Student: Which surface of the target does the binder cover?

Tutor: A patch near the N-terminus of TsaE, a tRNA threonylcarbamoyladenosine biosynthesis protein from Bacteroidota. It comprises a strand, the following helix and nearby loops. All structures and outcomes here are computed predictions, unchecked by experiment.

Student: The target sequence is MSSTLLIKVPDQNELNTGLAKHLLELYGDYKIVLCYAPMGAGKTTLIKEFCKALGSTDNFGSPTYSIVNEYKYPGGKIFHFDLYRLKNKEELMDLGIEEYLDSGHYCFFEWPELAEDLIKSKYKKIEIEVNENIRYLRVSNK

The 82-residue starting minibinder is ENEEELLKKLKAKYKKAKEEIKKLAEENKDVISVKIYPDGVKVKAKNLEAFEKVLKKYEEVEKKYPVLGVAPFEFSIELENQ

Predicted starting complex, target first:
Amino acid sequence: MSSTLLIKVPDQNELNTGLAKHLLELYGDYKIVLCYAPMGAGKTTLIKEFCKALGSTDNFGSPTYSIVNEYKYPGGKIFHFDLYRLKNKEELMDLGIEEYLDSGHYCFFEWPELAEDLIKSKYKKIEIEVNENIRYLRVSNK
Amino acid sequence: ENEEELLKKLKAKYKKAKEEIKKLAEENKDVISVKIYPDGVKVKAKNLEAFEKVLKKYEEVEKKYPVLGVAPFEFSIELENQ
Repeated sequence: MSSTLLIKVPDQNELNTGLAKHLLELYGDYKIVLCYAPMGAGKTTLIKEFCKALGSTDNFGSPTYSIVNEYKYPGGKIFHFDLYRLKNKEELMDLGIEEYLDSGHYCFFEWPELAEDLIKSKYKKIEIEVNENIRYLRVSNK
Repeated sequence: ENEEELLKKLKAKYKKAKEEIKKLAEENKDVISVKIYPDGVKVKAKNLEAFEKVLKKYEEVEKKYPVLGVAPFEFSIELENQ
């Protein structure tokens, strides 16, 4: 069963903790979230807001160089991936990506293209487009 | 079950889903407006509180009638500029 929701907000400032909390409520028990967006569209910001909405109090950094950052929240762990610098699926498999995906913890992905066809379970996809500062989010279940 | 009967059932689910969203807008007409189309629903919310009500209603309706956002039908929610 699949659904798609279009969300239009007036600017990046509206990618806040309140919106993130409601997007998580729409996900129910979906723990894997793929964020497709152009550079500068707010995907890192949105993922940080997801972590805050889940109750994490960790200091959030960009995982661009580390590929994955781990955070704690009351319900367990959150893994924040940035796959931008990966060249191929072999590097992704060397990270042990399947173990993360099977862990039952949250996995939030920036630049998820290499990972999407490796996901065997259900996941949420968020596609962000920007037009004159307006953010258009297409949210779908997979 | 024949193709015509299945389509009729699907149309009935879409109609009920649209009616629930329309009812929410009527109950909150100062801050929520809706446009109903044959192939979709567009909802505008004037503030964050109204926007959150629409998101919660969408989840409730999708659980009851899992047809919102299924192609060719599309559901969109806009938070208006403050």

The first mutant pairs F75Y, in the binder's third strand, with N81K, in its tail. What do the original residues touch?

Tutor: That is unknown, because the starting design has no reliable docking position. The mutant comes out ahead in the prediction and becomes the incumbent, the design to beat. Y75 forms backbone hydrogen bonds with target T4 and L6, while K81 rests on target P10. This looks like pairing between strands, though neither mutation can claim the credit alone.

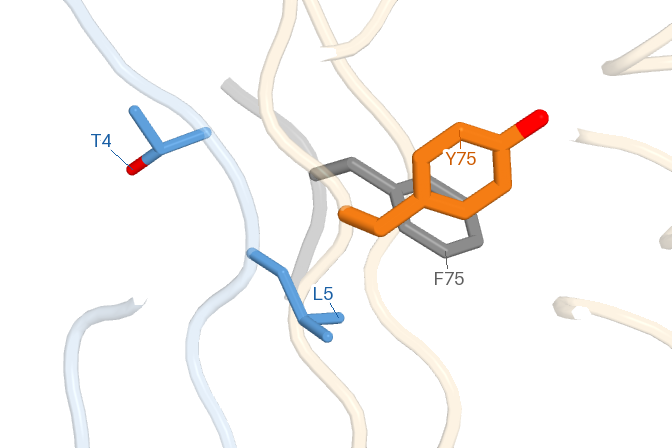
F75Y near target T4 and L5, with the old side chain gray, the new one orange and target residues blue. In every panel, a dashed line is a polar contact in that particular model; some don't hold up in repeat predictions, and the text doesn't count them.

Student: What about F73Q with L79M? Loop residue F73 bonds to the backbone of target T4, and strand residue L79 bonds to that of K8 while contacting V9, P10 and E14.

Tutor: The pair is computed to be strongly unfavorable, with no dependable placement on the target. Both new residues could still form backbone bonds, so the old side chains may help hold the strand in position.

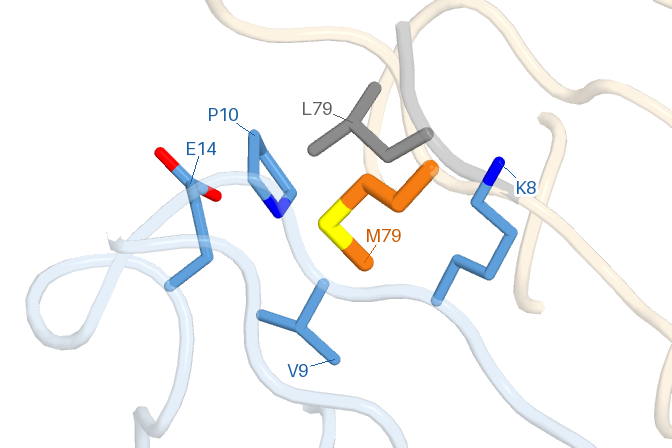
L79M beside target K8, V9, P10 and E14.

Student: L48, in the binder's second helix, only grazes target E14. How does L48M do?

Tutor: It is predicted to bind more tightly and becomes the incumbent. Methionine is longer and more flexible, yet it merely brushes target E14 and N16, so the contacts explain little of the gain.

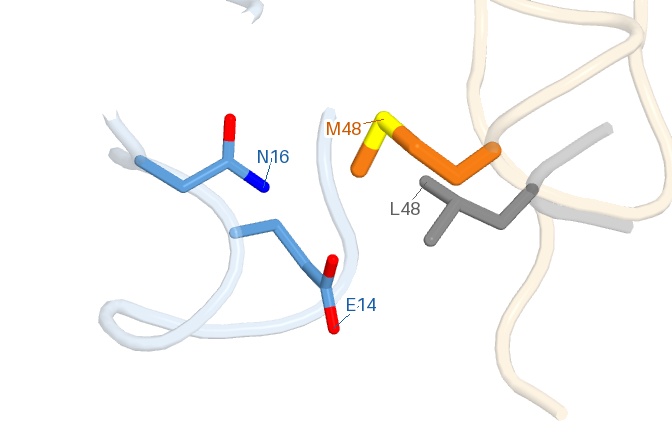
L48M with target E14 and N16.

Student: Strand residue E78 lies against target K8 and forms a salt bridge with it. What happens with E78K?

Tutor: That comes out behind in the prediction. K78 still touches K8, but the bridge is gone, as is binder F51's contact with target V9. Replacing an attractive charge pair with two positive charges probably outweighs the contacts gained elsewhere.

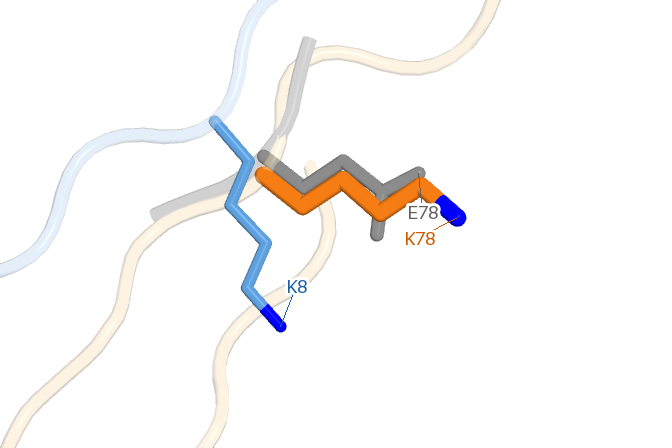
E78K next to target K8.

Student: Now Y58V with L79V. Y58, in the second helix, covers target L5 and L26, and L79 still sits along K8, V9, P10 and E14.

Tutor: Predicted binding is far weaker, and the docking becomes uncertain. Valine shortens both side chains and may leave gaps, but the two effects can't be separated.

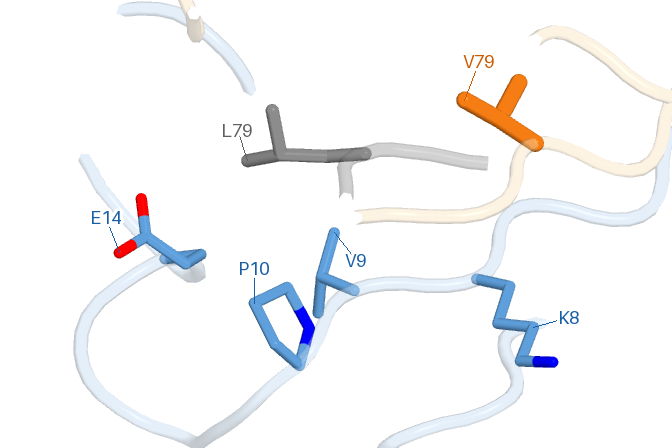
L79V overlaid near target K8, V9, P10 and E14.

Student: And E52L with L55E, both in that helix? E52 skims target G18 and H22, while L55 leans on H22.

Tutor: This mutant falls far behind in the prediction, with no convincing complex. A charge in place of the packed leucine is a plausible cause, although E52L could contribute.

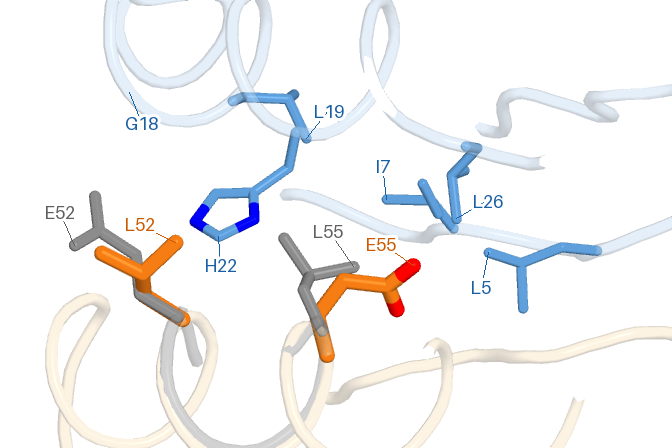
E52L and L55E overlaid near target L5, I7, G18, L19, H22 and L26.

Student: Helix residue E59 contacts target L26 and lies near E25, another negative charge. How does E59R fare?

Tutor: It is computed to be very unfavorable, and the binder has no settled position. Arginine might have been expected to attract E25, so that simple charge argument fails here. The contacts offer no clear explanation.

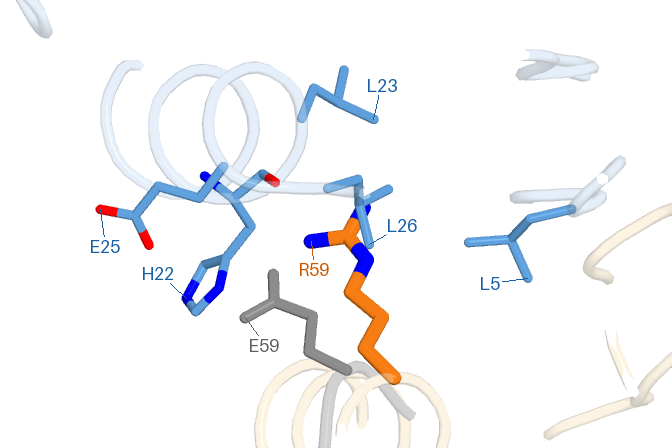
E59R overlaid near target L5, H22, L23, E25 and L26.

Student: S76, on the third strand, sits against target L6. What does S76D do?

Tutor: It is predicted to bind more weakly. D76 keeps the L6 contact and even adds a salt bridge to target K8, but binder K42 now lies near that lysine too. Repulsion there, or aspartate's poor fit in strands, may outweigh the bridge.

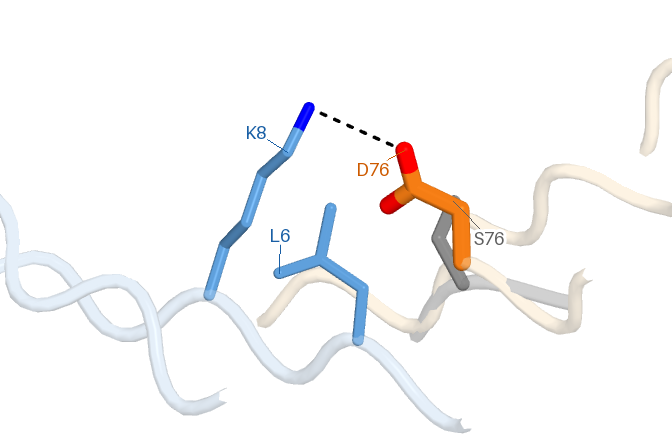
S76D with target L6 and K8.

Student: Suppose F51D accompanies E78K. Helix residue F51 touches target I7 and V9, and E78 has its bridge to K8.

Tutor: The computed result is strongly unfavorable, without a credible binding position. E78K alone costs less, which suggests added harm from placing aspartate against hydrophobic side chains.

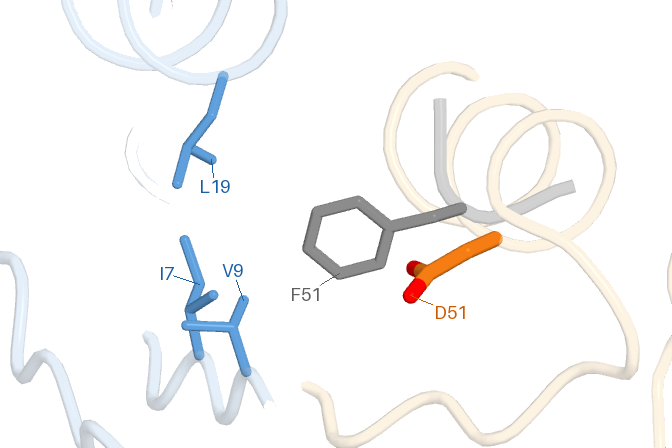
F51D overlaid near target I7, V9 and L19.

Student: What about F51Y alone, at that same contact with I7 and V9?

Tutor: It also comes out far behind in the prediction, with no trustworthy docking. Tyrosine adds only a hydroxyl, so this site seems to have little tolerance for polar groups or extra length.

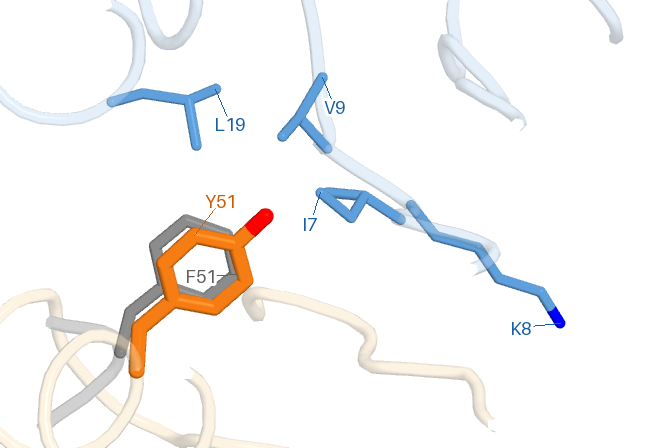
F51Y beside target I7, K8, V9 and L19.

Student: Next is E52G with Y75F. E52 lightly touches target G18 and H22, and Y75 rests on L5 and bonds to the L6 backbone.

Tutor: The pair is computed to be favorable and becomes the incumbent. F75 keeps those contacts, so the hydroxyl appears dispensable, and G52 just grazes H22. The binder shifts: M48 settles against target G18, L19 and H22, while F51 leaves V9 and L79 leaves P10 and E14. Removing the glutamate may let the helices approach, though neither mutation is isolated.

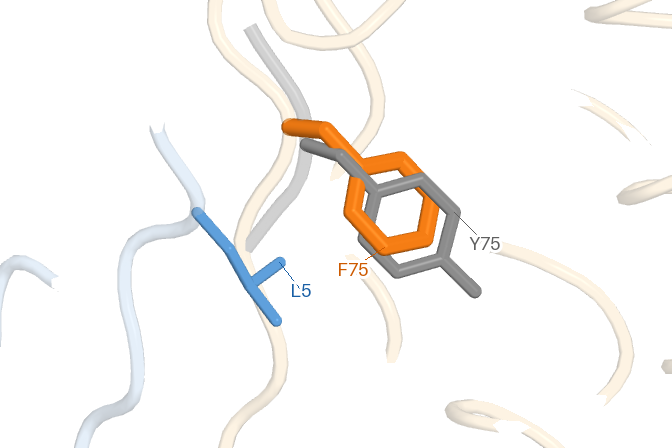
Y75F against target L5.

Student: Loop residue L68 has no lasting contact with the target. How does L68P turn out?

Tutor: It is predicted to bind much more weakly. P68 makes no lasting contact either, but neighboring G69 loses its backbone bond to target T4, and binder F75 comes off target L5. Proline restricts the backbone and may distort the loop.

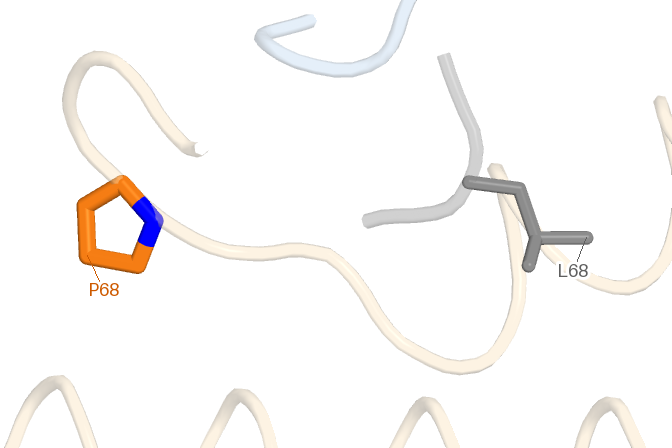
L68P in an overlay, with no target residue close enough to show.

Student: What of G69Q with I77E? G69 has that bond to T4, and strand residue I77 covers target L5 and bonds to the backbone at L6 and K8.

Tutor: The prediction puts it far behind, with no reliable complex. Glutamate would bring charge against a leucine, and glutamine may not suit a loop shape that glycine allows. Either could be responsible.

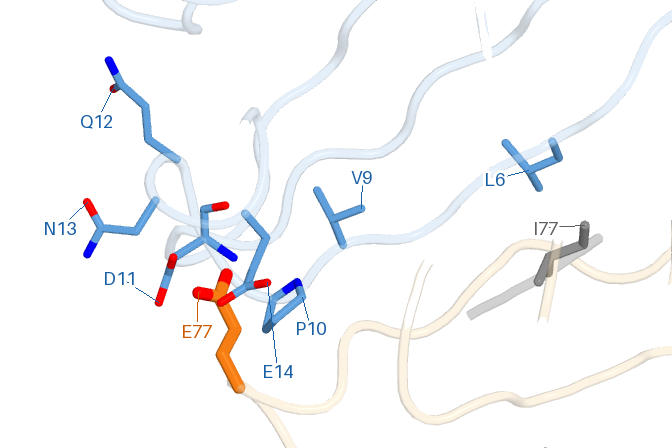
I77E overlaid near target L6 and V9 through E14.

Student: F75 lies on target L5 and bonds to the L6 backbone. What follows from F75S?

Tutor: Weaker binding is predicted. S75 retains the backbone bond but loses L5, and binder Y58 loses its hydrogen bonds to target S3 and Y27. Since phenylalanine and tyrosine both cover L5, a large ring probably supplies packing that serine cannot.

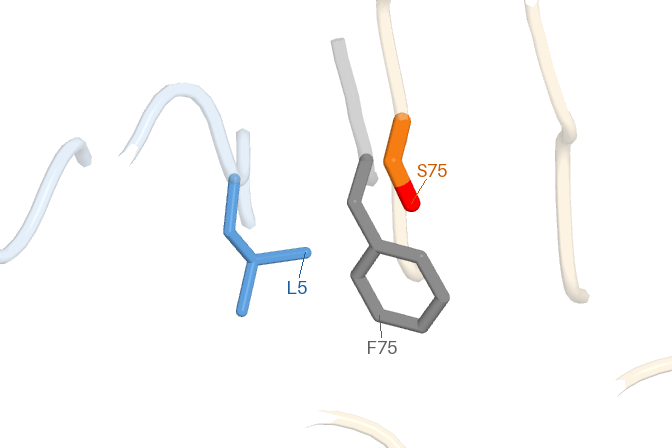
F75S near target L5.

Student: Consider P72I with E74K. Loop residue P72 has no persistent target contact, and E74, on the strand, brushes target L6.

Tutor: Together they are computed to be highly unfavorable. I72 skims target S2 and T4, and K74 skims T4, while binder Y58 and E59 lose their hydrogen bonds to the target. Perhaps an altered turn into the strand displaces the helix.

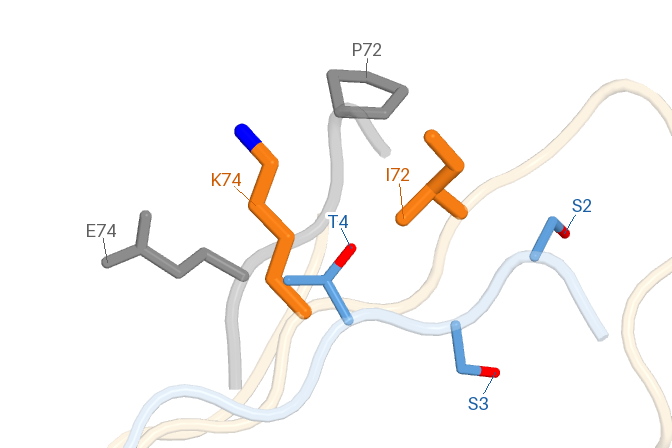
P72I and E74K in an overlay with target S2, S3 and T4.

Student: P66 is another loop residue without a stable target contact. And P66G?

Tutor: The prediction is essentially unchanged, and the incumbent stays. G66 also stays clear of the target. Binder Y58 loses its hydrogen bond to target S3, which suggests that this bond alone matters little.

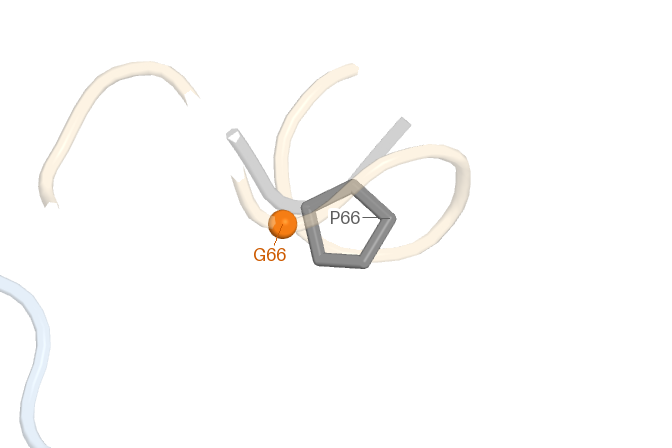
P66G, with no target residue within drawing range.

Student: How about Y58L with E59A? Y58 contacts target L5, L26 and Y27 and hydrogen-bonds to S3 and Y27. E59 touches L26 and bonds to the Y27 backbone.

Tutor: That mutant comes out behind in the prediction. L58 keeps only L5, and A59 only L26. The binder shifts, pulling M48 off the target helix as L79 regains target P10 and E14. The lost ring and hydrogen bonds probably help position the binder's helix.

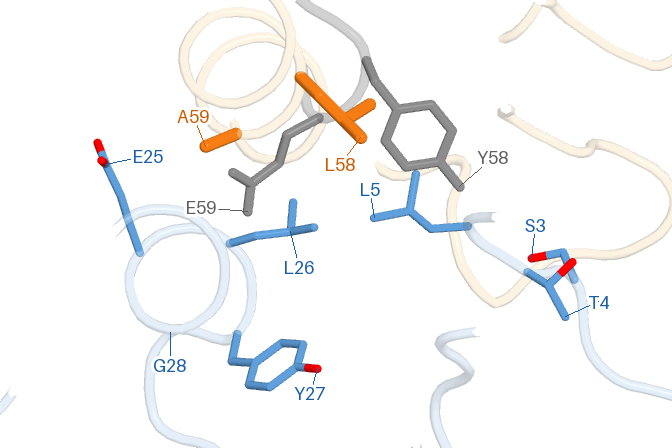
Y58L and E59A near target S3 through L5 and E25 through G28.

Student: And Y58W with E62F? Y58 has those same contacts, while E62, further along the helix, barely reaches target S3.

Tutor: The combination is computed to be unfavorable. W58 keeps target L5 and a hydrogen bond to Y27 but loses the rest, and F62 leans on Y27. Binder G69 also gives up its bond to target T4, which F75 takes over. The added bulk may fit poorly, though either ring could be the cause.

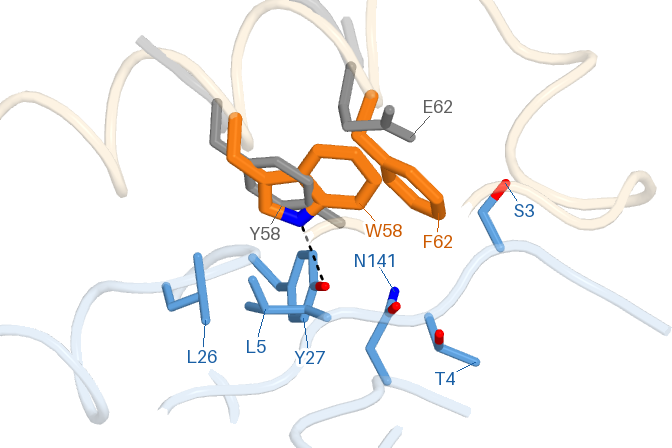
Y58W and E62F with target S3, T4, L5, L26, Y27 and N141.

Student: What about L55F with E59R? L55 rests on target H22, and E59 touches L26 and bonds to the Y27 backbone.

Tutor: Binding is predicted to be far weaker. F55 spreads across target L5, H22, L23 and L26, but R59 keeps only L26, and binder Y58 loses L5 and its bond to Y27. The new ring may crowd Y58. However, E59R alone is very costly in an earlier incumbent, so L55F cannot be judged separately.

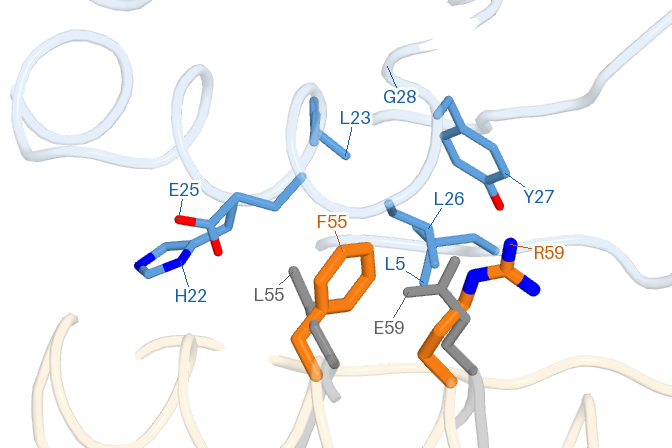
L55F and E59R near target L5, H22, L23 and E25 through G28.

Student: Which design leads overall?

Tutor: The incumbent carrying L48M, E52G and N81K, with position 75 back to phenylalanine. It comes out far ahead of the start in the prediction, and its interface is modelled with confidence.

Its sequence is ENEEELLKKLKAKYKKAKEEIKKLAEENKDVISVKIYPDGVKVKAKNMEAFGKVLKKYEEVEKKYPVLGVAPFEFSIELEKQ

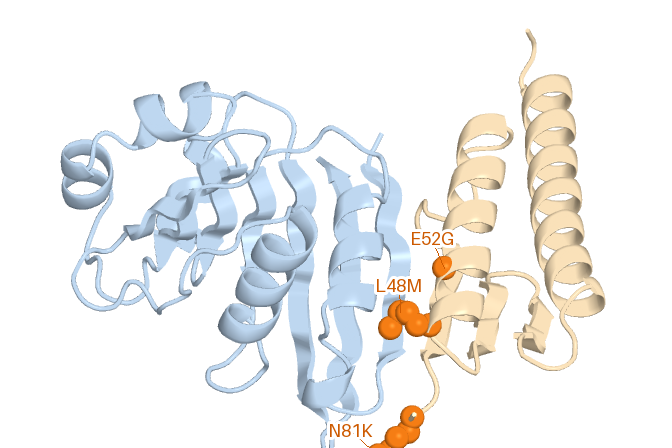
The whole final complex, with the target pale blue, the binder pale orange and side chains that differ from the start as orange spheres.

Student: So what does this target want from a binder?

Tutor: The predictions favor a strand paired with the target's strand, beside a helix packed against the target's helix. On the binder's strand, positions 75, 77 and 79 make backbone bonds to target L6 and K8. An aromatic residue at 75 and isoleucine at 77 cover L5, and glutamate at 78 pairs with K8. In the tail, K81 rests on target P10 and forms a salt bridge with D11.

On the binder's helix, the favored set is M48, F51 and L55 against the hydrophobic patch around target I7, L19 and H22, with glycine accepted at 52. Y58 and E59 add packing and hydrogen bonds around target L26 and Y27.

The predictions disfavor polar groups at binder position 51, arginine at 59, serine at 75, aspartate at 76 and lysine at 78. They also favor preserving the loop that presents G69 to target T4, where proline at 68 is costly despite making no lasting contact. Evidence for keeping L55, Y58, I77 and L79 is less direct, since it comes from paired mutations.